# A nanobody against a bacterial NUDIX domain-containing protein

A glutamate on a strand of this bacterial NUDIX domain-containing protein faces arginines of the starting nanobody. Beside it lie a proline, an isoleucine and a helix carrying charged side chains. All structures and binding effects described here are computed rather than measured.

Target sequence: MIAKPFALSVKVVVRNTEGEILLLRRAASSRNNAGKWDFPGGKMDAGESLDETLRREIAEETGLSVEPIRVLCTTQSESAKNRIAYLFLEASVEAGEFHLSTEHDAHQWIAAGDLASLDLCPQFLAVAESISQSLLQNQP

Starting nanobody: QVQLVESGGGLVQAEGSLRLSCLVSGDVDFNYGVGWYRQAPGKQREFVARIILTFLTFYADSVRGRFTISKDNSKKTLYLQMGSLQPEDTAVYYCRLLSRGVYWGQGTQVTVSS

The two are predicted to dock like this:
């Protein structure tokens, strides 16, 4: 029987009024993908709804609140030790003052077209271009 | 052109129920997030509930467990089932669609008497 832990992770493509998207760089102390660029979000805790997970993770990591717009895509990662499914939502900034948590050491707002050239966490490379294309078609 | 038309508001006693409807017309992707906001007199408009697709739901903490959002894609209609209503729920309720543009309905008044 397979005994790998598994989880659902909510990732949020957060857009500002300029249509730029927020990326966070994983801290050098991170166990996985240190120094790679990641989306805000994280794993759903036991007993949480998806909206509770989204609100908690975004507030913790960025200080922001966001208005979810649509589902963008799904992807997954599987290693010898872990299996994770990812659900990507597009959302716009609603309120709050940006600040980083200690889990990340940098941030940037980038144009949607630049996403595929960023040094992203490897599990997101397969969907980066489709995310970028989807966002460019929905520009303000 | 896109139009959102709310209906189902009215006067109801505390602890009562109402069901709001929002009919969406025009060339718009109804799978984008669509939802309800409300505005009480003298207050800012506040988020109530949102649904993406037919099942991915989001609620304000003040209404969680009492209100249920749903929609019928074939009728292009959004619903808000409001239960256990309290005087504090008195407001104009607006339908909102956030797609390639931002769309609002005209609003429907809900009044909860004590």
């Amino acid at each position: 029987m397979i005994a790998k832990p598994f989880a659902l992770s909510v990732k949020v493509v957060v857009r500002n009024t300029e249509g730029e998207i927020l990326l966070l760089r994983r801290a050098a102390s991170s166990r996985n993908n240190a120094g790679k660029w990641d989306f805000p979000g994280g794993k759903m805790d036991a007993g949480e709804s998806l909206d509770e997970t989204l609100r908690r993770e975004i507030a913790e990591e960025t200080g922001l609140s966001v208005e979810p717009i649509r589902v963008l895509c799904t992807t997954q990662s599987e290693s010898a030790k872990n299996r994770i499914a990812y659900l990507f939502l597009e959302a716009s900034v609603e309120a709050g003052e940006f600040h980083l948590s200690t889990e990340h050491d940098a941030h940037q707002w980038i144009a949607a077209g630049d996403l595929a050239s960023l040094d992203l966490c490897p599990q997101f490379l397969a969907v980066a271009e489709s995310i970028s294309q989807s966002l460019l078609q929905n520009q303000p | 052109q896109v139009q959102l038309v709310e209906s189902g508001g009215g006067l109801v006693q505390a602890e009562g129920s109402l069901r709001l409807s929002c009919l969406v017309s025009g060339d718009v992707d109804f799978n984008y997030g669509v939802g309800w906001y409300r505005q009480a007199p003298g207050k800012q408009r506040e988020f109530v509930a949102r649904i993406i697709l037919t099942f991915l739901t989001f609620y304000a903490d003040s209404v969680r467990g009492r209100f249920t959002i749903s929609k019928d894609n074939s009728k292009k209609t959004l619903y808000l089932q409001m239960g256990s209503l309290q005087p504090e729920d008195t407001a104009v309720y607006y339908c909102r669609l956030l797609s390639r543009g931002v769309y609002w309905g005209q609003g429907t008044q809900v009044t909860v008497s004590s």

Numbering runs sequentially along each chain, without an antibody scheme. Initially, binder Arg50 and Arg96 form salt bridges with that glutamate, Glu67. CDR1 and CDR2 cover target Pro68 to Arg70, while framework Asp61 and Arg64 pair with Arg55 and Asp51 on the target helix.

## Phenylalanine 58 to isoleucine

Changing phenylalanine 58 to isoleucine in CDR2 is computed to be strongly unfavorable. The ring rests against target Leu50, Asp51 and Pro68, whereas the variant cannot be placed reliably. A shorter, branched side chain probably fills this patch poorly.

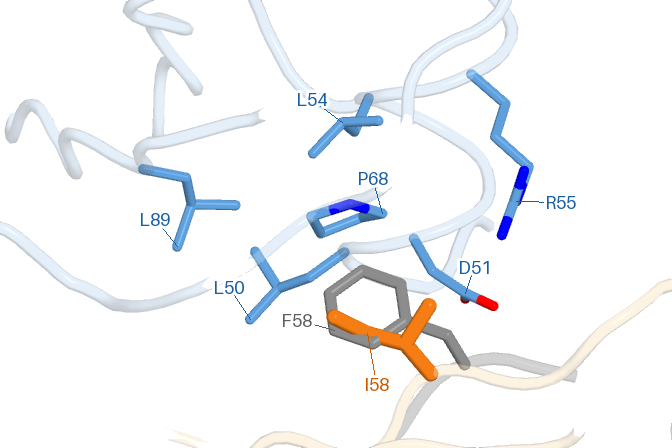
Phenylalanine 58 to isoleucine near target Leu50, Asp51 and Pro68, with the old side chain gray, the new one orange and target residues blue. Only one of the repeated predictions is pictured each time, with dashes for its possible hydrogen bonds; some don't hold up in repeat predictions, and the text doesn't count them.

## Asparagine 31 to aspartate, glycine 33 to alanine

Together, asparagine 31 to aspartate and glycine 33 to alanine are computed to be favorable, and this CDR1 variant becomes the running best. Ala33 keeps the backbone hydrogen bond with target Ile69 and adds packing against it. Asp31 grazes target Arg70, where asparagine had no steady contact. The extra packing may outweigh losses elsewhere, including hydrogen bonds from binder Tyr32 and Arg50, but neither mutation is tested alone.

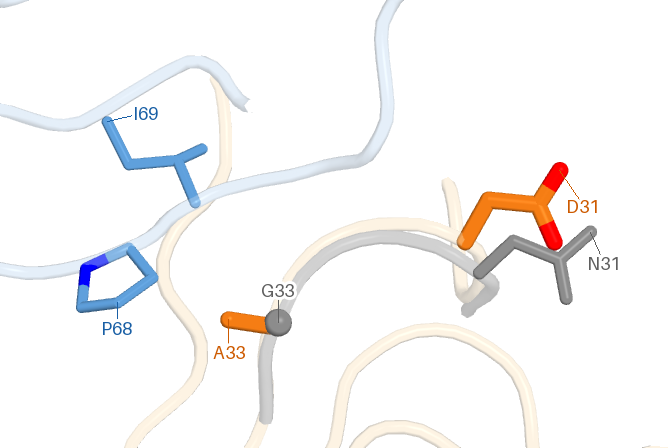
Glycine 33 to alanine and asparagine 31 to aspartate, with target Pro68 and Ile69.

## Tyrosine 59 to isoleucine

In CDR2, tyrosine 59 to isoleucine is computed to be about neutral and is not kept. The hydrogen bond to target Asp51 persists and another reaches Arg55, although binder Ile52 and Leu53 lose some packing. These bonds use the binder backbone, which may explain the tolerance.

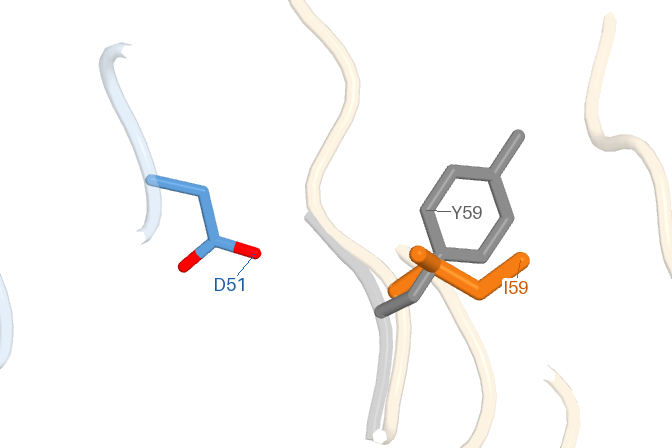
Tyrosine 59 to isoleucine beside target Asp51.

## Aspartate 31 to glutamate, arginine 50 to lysine

Pairing aspartate 31 to glutamate with arginine 50 to lysine is computed to be very unfavorable. In the running best, Asp31 only brushes target Arg70, while CDR2 Arg50 bridges to target Glu67 and lies against Pro68. No dependable pose emerges despite the conserved charges. Arginine's reach may matter, though the two effects cannot be separated.

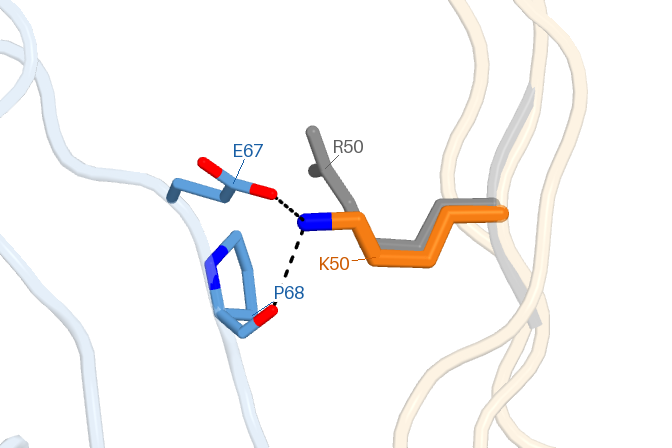
Arginine 50 to lysine, with target Glu67 and Pro68.

## Tyrosine 32 to asparagine

The CDR1 mutation tyrosine 32 to asparagine is computed to be unfavorable. Tyrosine spans target Ile69, Arg70 and Asn138, hydrogen bonding to Asn138. Asparagine reaches only Arg70, suggesting that a small polar group covers too little surface.

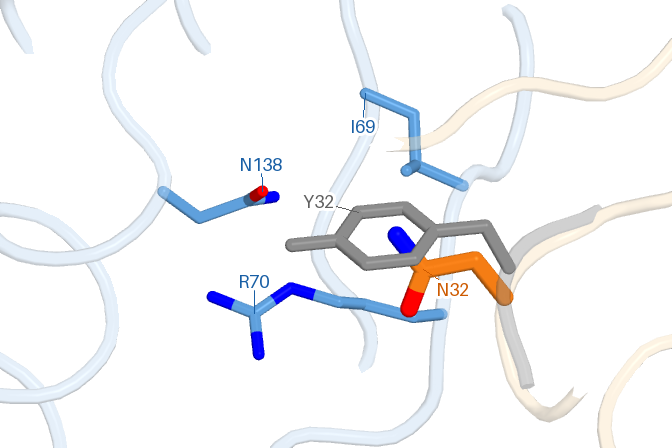
Tyrosine 32 to asparagine, with target Ile69, Arg70 and Asn138.

## Isoleucine 52 to tyrosine, arginine 100 to tyrosine

A variant combining isoleucine 52 to tyrosine and arginine 100 to tyrosine is computed to be strongly unfavorable. Beforehand, CDR2 Ile52 sits against target Pro68, Ile69 and Arg70, and CDR3 Arg100 skims the target's C-terminal end. Afterwards the binder's placement is uncertain. Crowding at position 52 is plausible but unproven.

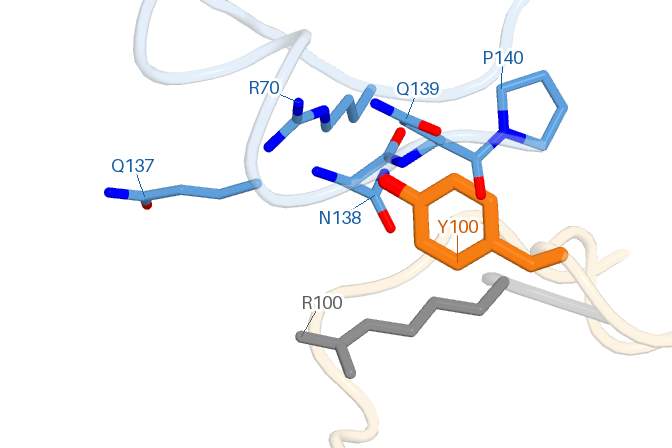
Arginine 100 to tyrosine, laid onto the earlier design's pose, near target Arg70 and Gln137 to Pro140.

## Isoleucine 52 to methionine

On its own, isoleucine 52 to methionine is computed to be highly unfavorable. The fit against target Pro68 to Arg70 gives way to an unreliable pose. Since methionine is also hydrophobic, isoleucine's compact, branched shape seems to matter.

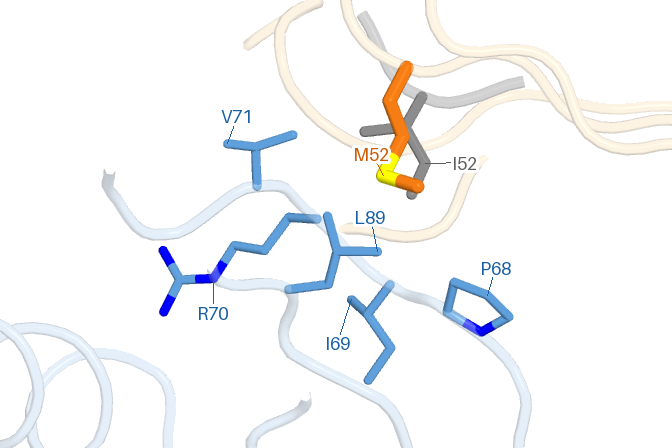
Isoleucine 52 to methionine, with target Pro68 to Val71 and Leu89.

## Alanine 33 to phenylalanine

Mutating alanine 33 to phenylalanine is computed to be strongly unfavorable. Alanine lies backbone to backbone with target Ile69, and the variant finds no convincing placement. There is probably no room for a ring so close to the strand.

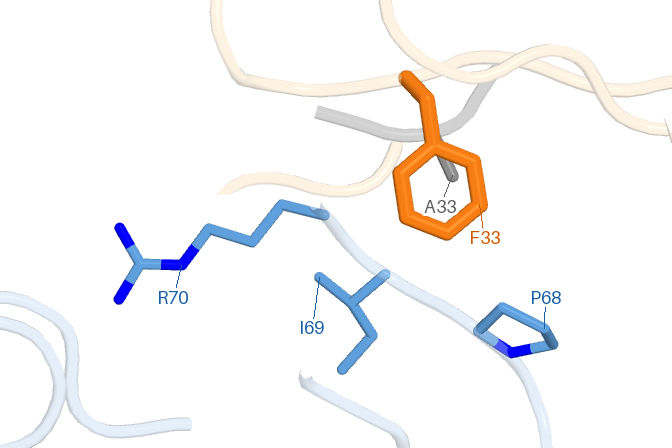
Alanine 33 to phenylalanine, laid onto the earlier design's pose, with target Pro68, Ile69 and Arg70.

## Tyrosine 32 to phenylalanine

Tyrosine 32 to phenylalanine is computed to make little difference, so tyrosine stays. The ring still covers target Ile69, Arg70 and Asn138 without the hydrogen bond, and binder Arg100 gains a bond to the backbone of target Gln137. The ring appears more important than its hydroxyl.

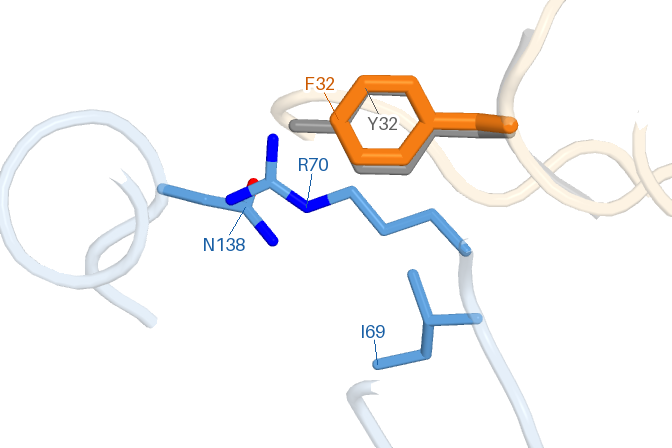
Tyrosine 32 to phenylalanine, with target Ile69, Arg70 and Asn138.

## Arginine 100 to proline

In CDR3, arginine 100 to proline is computed to be favorable and is carried forward. Arginine only skims target Asn138 to Pro140, whereas proline settles against Asn138 and Pro140. Binder Arg50 also regains packing with target Glu67. The compact ring may suit this surface and steady the loop.

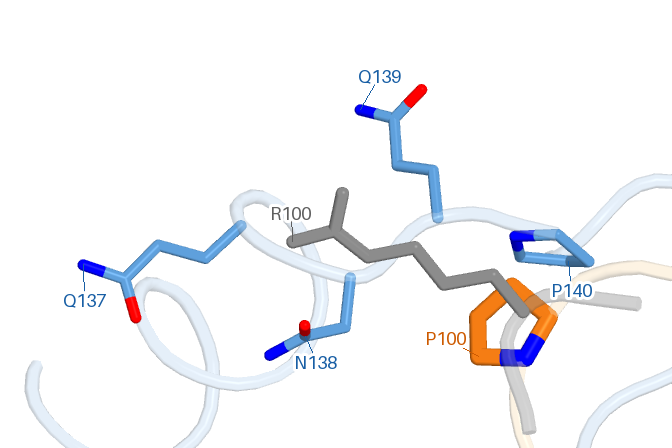
Arginine 100 to proline beside target Gln137 to Pro140.

## Threonine 57 to isoleucine

Changing threonine 57 to isoleucine in CDR2 is computed to be unfavorable. Both residues make only glancing contact with target Asp51, so the contacts do not explain the result.

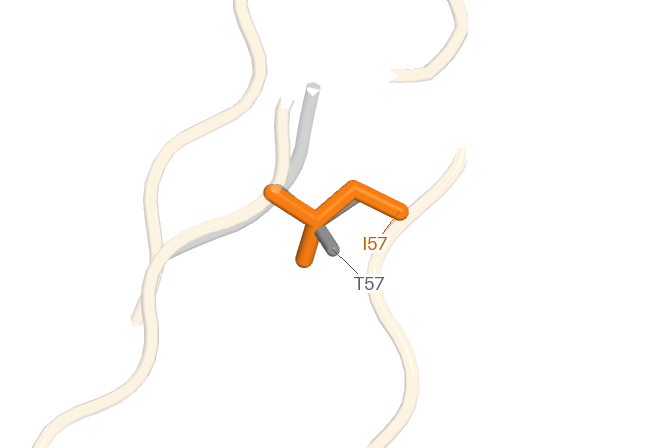
Threonine 57 to isoleucine, with no target residue close enough to draw.

## Aspartate 31 to glutamine, arginine 50 to tyrosine

Aspartate 31 to glutamine with arginine 50 to tyrosine is computed to be very unfavorable. Gln31 turns a marginal contact into packing and a hydrogen bond with target Arg70. Tyr50 still touches target Glu67 and Pro68, but a hydrogen bond replaces the salt bridge, and binder Ile52 loses Pro68. Those losses may outweigh the new contacts, though either mutation could be responsible.

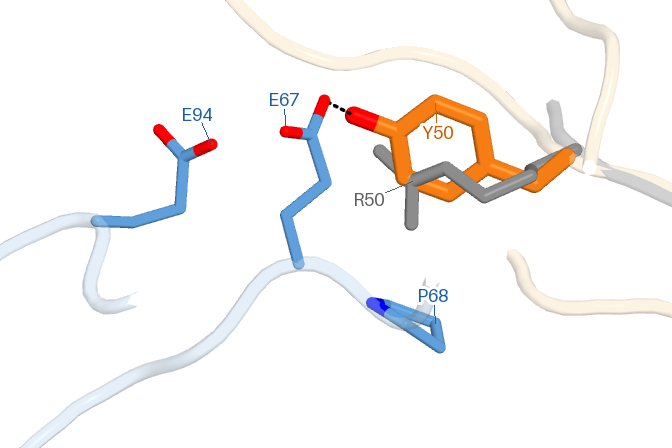
Arginine 50 to tyrosine, with target Glu67, Pro68 and Glu94.

## Tyrosine 32 to aspartate, arginine 96 to tyrosine

Combining tyrosine 32 to aspartate with arginine 96 to tyrosine is computed to be strongly unfavorable. Asp32 gains a salt bridge with target Arg70 but gives up Ile69 and Asn138. In CDR3, Tyr96 hardly reaches target Glu67, which arginine had bridged. The new charge pair apparently cannot repay the combined losses.

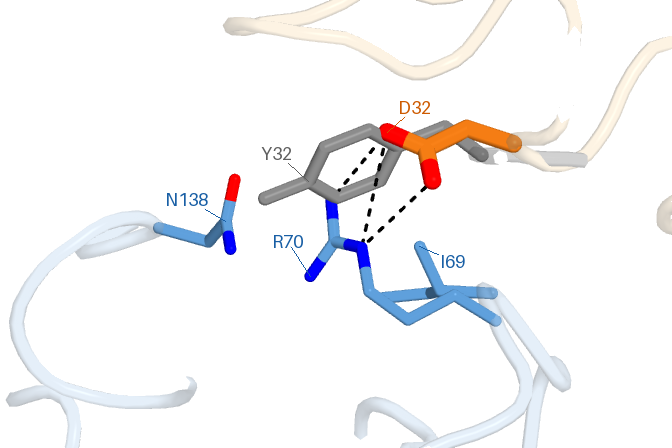
Tyrosine 32 to aspartate, with target Ile69, Arg70 and Asn138.

## Leucine 98 to arginine

The CDR3 mutation leucine 98 to arginine is computed to be favorable and joins the running best. Leucine merely rests against target Glu67. Arginine lies along Glu67 and Ile69, forms a salt bridge with the glutamate and hydrogen bonds to target Ser92. Its long stem and charged tip seem to suit this mixed surface, even though binder Tyr37 and Arg50 lose their hold on Glu67.

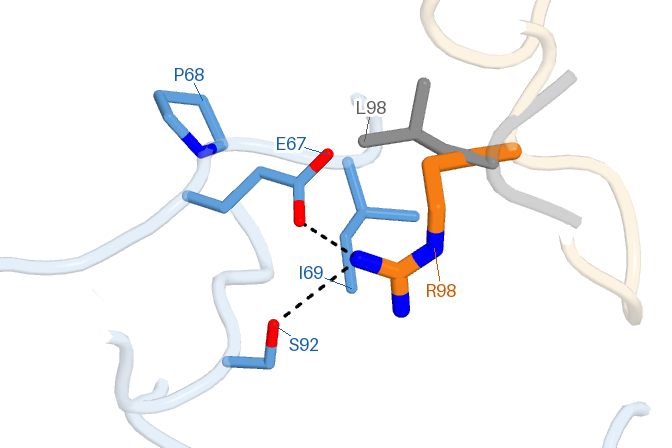
Leucine 98 to arginine, with target Glu67, Pro68, Ile69 and Ser92.

## Leucine 53 to phenylalanine, phenylalanine 58 to methionine

Made together in CDR2, leucine 53 to phenylalanine and phenylalanine 58 to methionine are computed to be unfavorable. Position 53 loses steady contact with target Val71, while Met58 keeps the ring's contacts with target Asp51 and Pro68. The lost packing may contribute, but this variant cannot apportion the cost.

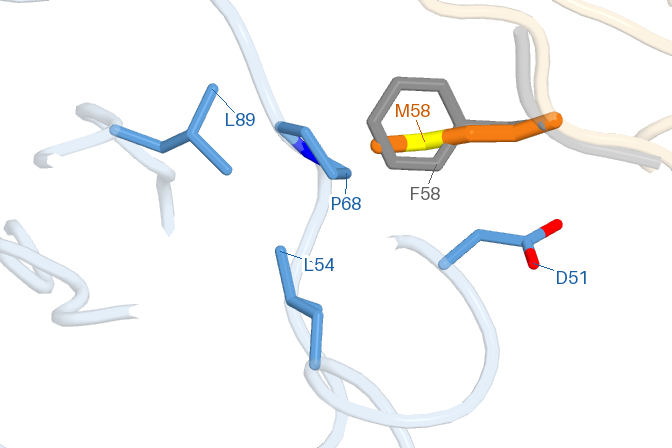
Phenylalanine 58 to methionine, with target Asp51, Leu54, Pro68 and Leu89.

## Leucine 53 to phenylalanine

Alone, leucine 53 to phenylalanine is also computed to be unfavorable. Here the ring touches target Val71 just as leucine does, so a lost contact cannot explain both results. Leucine's shape may simply fit better.

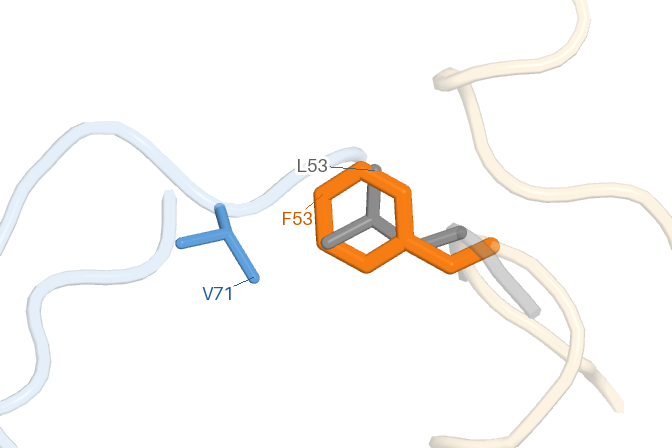
Leucine 53 to phenylalanine beside target Val71.

## Phenylalanine 58 to asparagine, tyrosine 59 to aspartate

Phenylalanine 58 to asparagine plus tyrosine 59 to aspartate is computed to be highly unfavorable. Asn58 hydrogen bonds to target Asp51 but leaves Pro68, and position 59 loses its backbone bond to Asp51. The salt bridges from binder Asp61 and Arg64 also disappear. Removing the ring while adding negative charge near Asp51 plausibly loosens this whole edge.

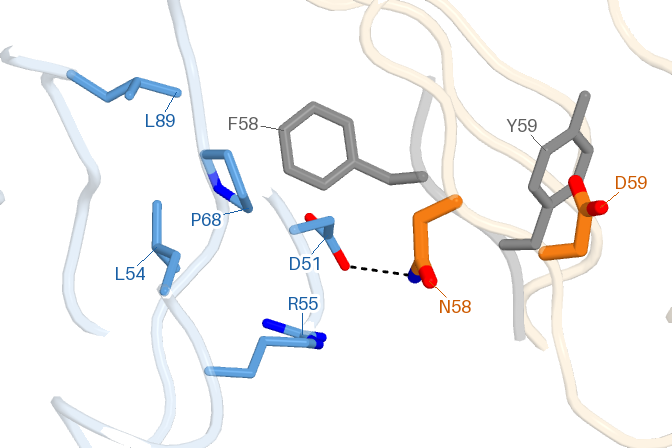
Phenylalanine 58 to asparagine and tyrosine 59 to aspartate, near target Asp51, Arg55 and Pro68.

## Leucine 56 to glutamine, phenylalanine 58 to tyrosine

The CDR2 pair leucine 56 to glutamine and phenylalanine 58 to tyrosine is computed to be strongly unfavorable. The original residues cover target Leu50, Asp51 and Pro68, but the variant has no trustworthy pose. Both mutations bring polar groups to a largely hydrophobic patch, where burying them may be costly.

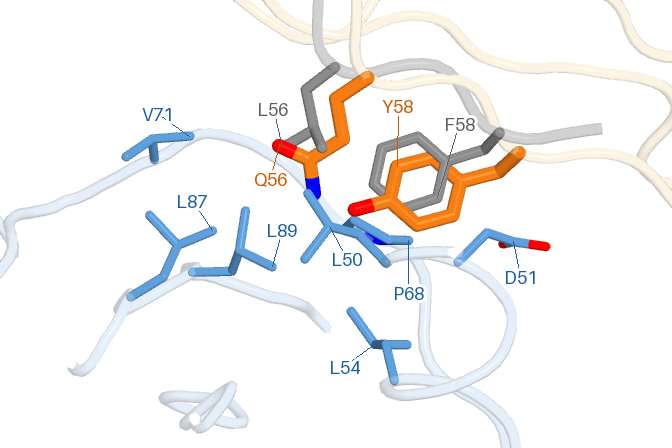
Phenylalanine 58 to tyrosine and leucine 56 to glutamine, near target Leu50, Asp51, Pro68 and Leu89.

## The overall best design

The best design carries Asp31, Ala33, Arg98 and Pro100. Its predicted binding is far more favorable than that of the starting nanobody, and its interface is modelled with moderate confidence.

Final sequence: QVQLVESGGGLVQAEGSLRLSCLVSGDVDFDYAVGWYRQAPGKQREFVARIILTFLTFYADSVRGRFTISKDNSKKTLYLQMGSLQPEDTAVYYCRLRSPGVYWGQGTQVTVSS

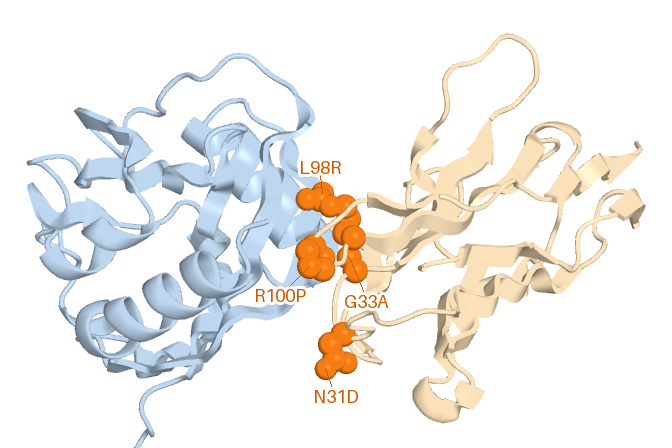
The whole final complex, with the target pale blue, the binder pale orange and side chains that differ from the start as orange spheres.

## What this target wants

The predictions favor positive charge around target Glu67, supplied by binder Arg96 and Arg98, with binder Arg50 retained against target Pro68. Along the target's Pro68 to Val71 stretch, they favor an aromatic ring at binder position 32, a small residue at 33 with its backbone paired to target Ile69, isoleucine at 52 and leucine at 53. Proline at 100 suits the target's C-terminal end, although its contacts there do not persist in the final model.

Toward the helix, the predictions favor hydrophobic binder Leu56 and Phe58, the backbone bond from position 59, and the framework salt bridges to target Asp51 and Arg55. They disfavor bulk at 33, small polar residues at 32, reshaping 52 or 53, and isoleucine at 57 or 58. Replacing Arg50 or Arg96 and adding polarity at 56 or 58 also look best avoided, though that evidence comes only from paired mutations.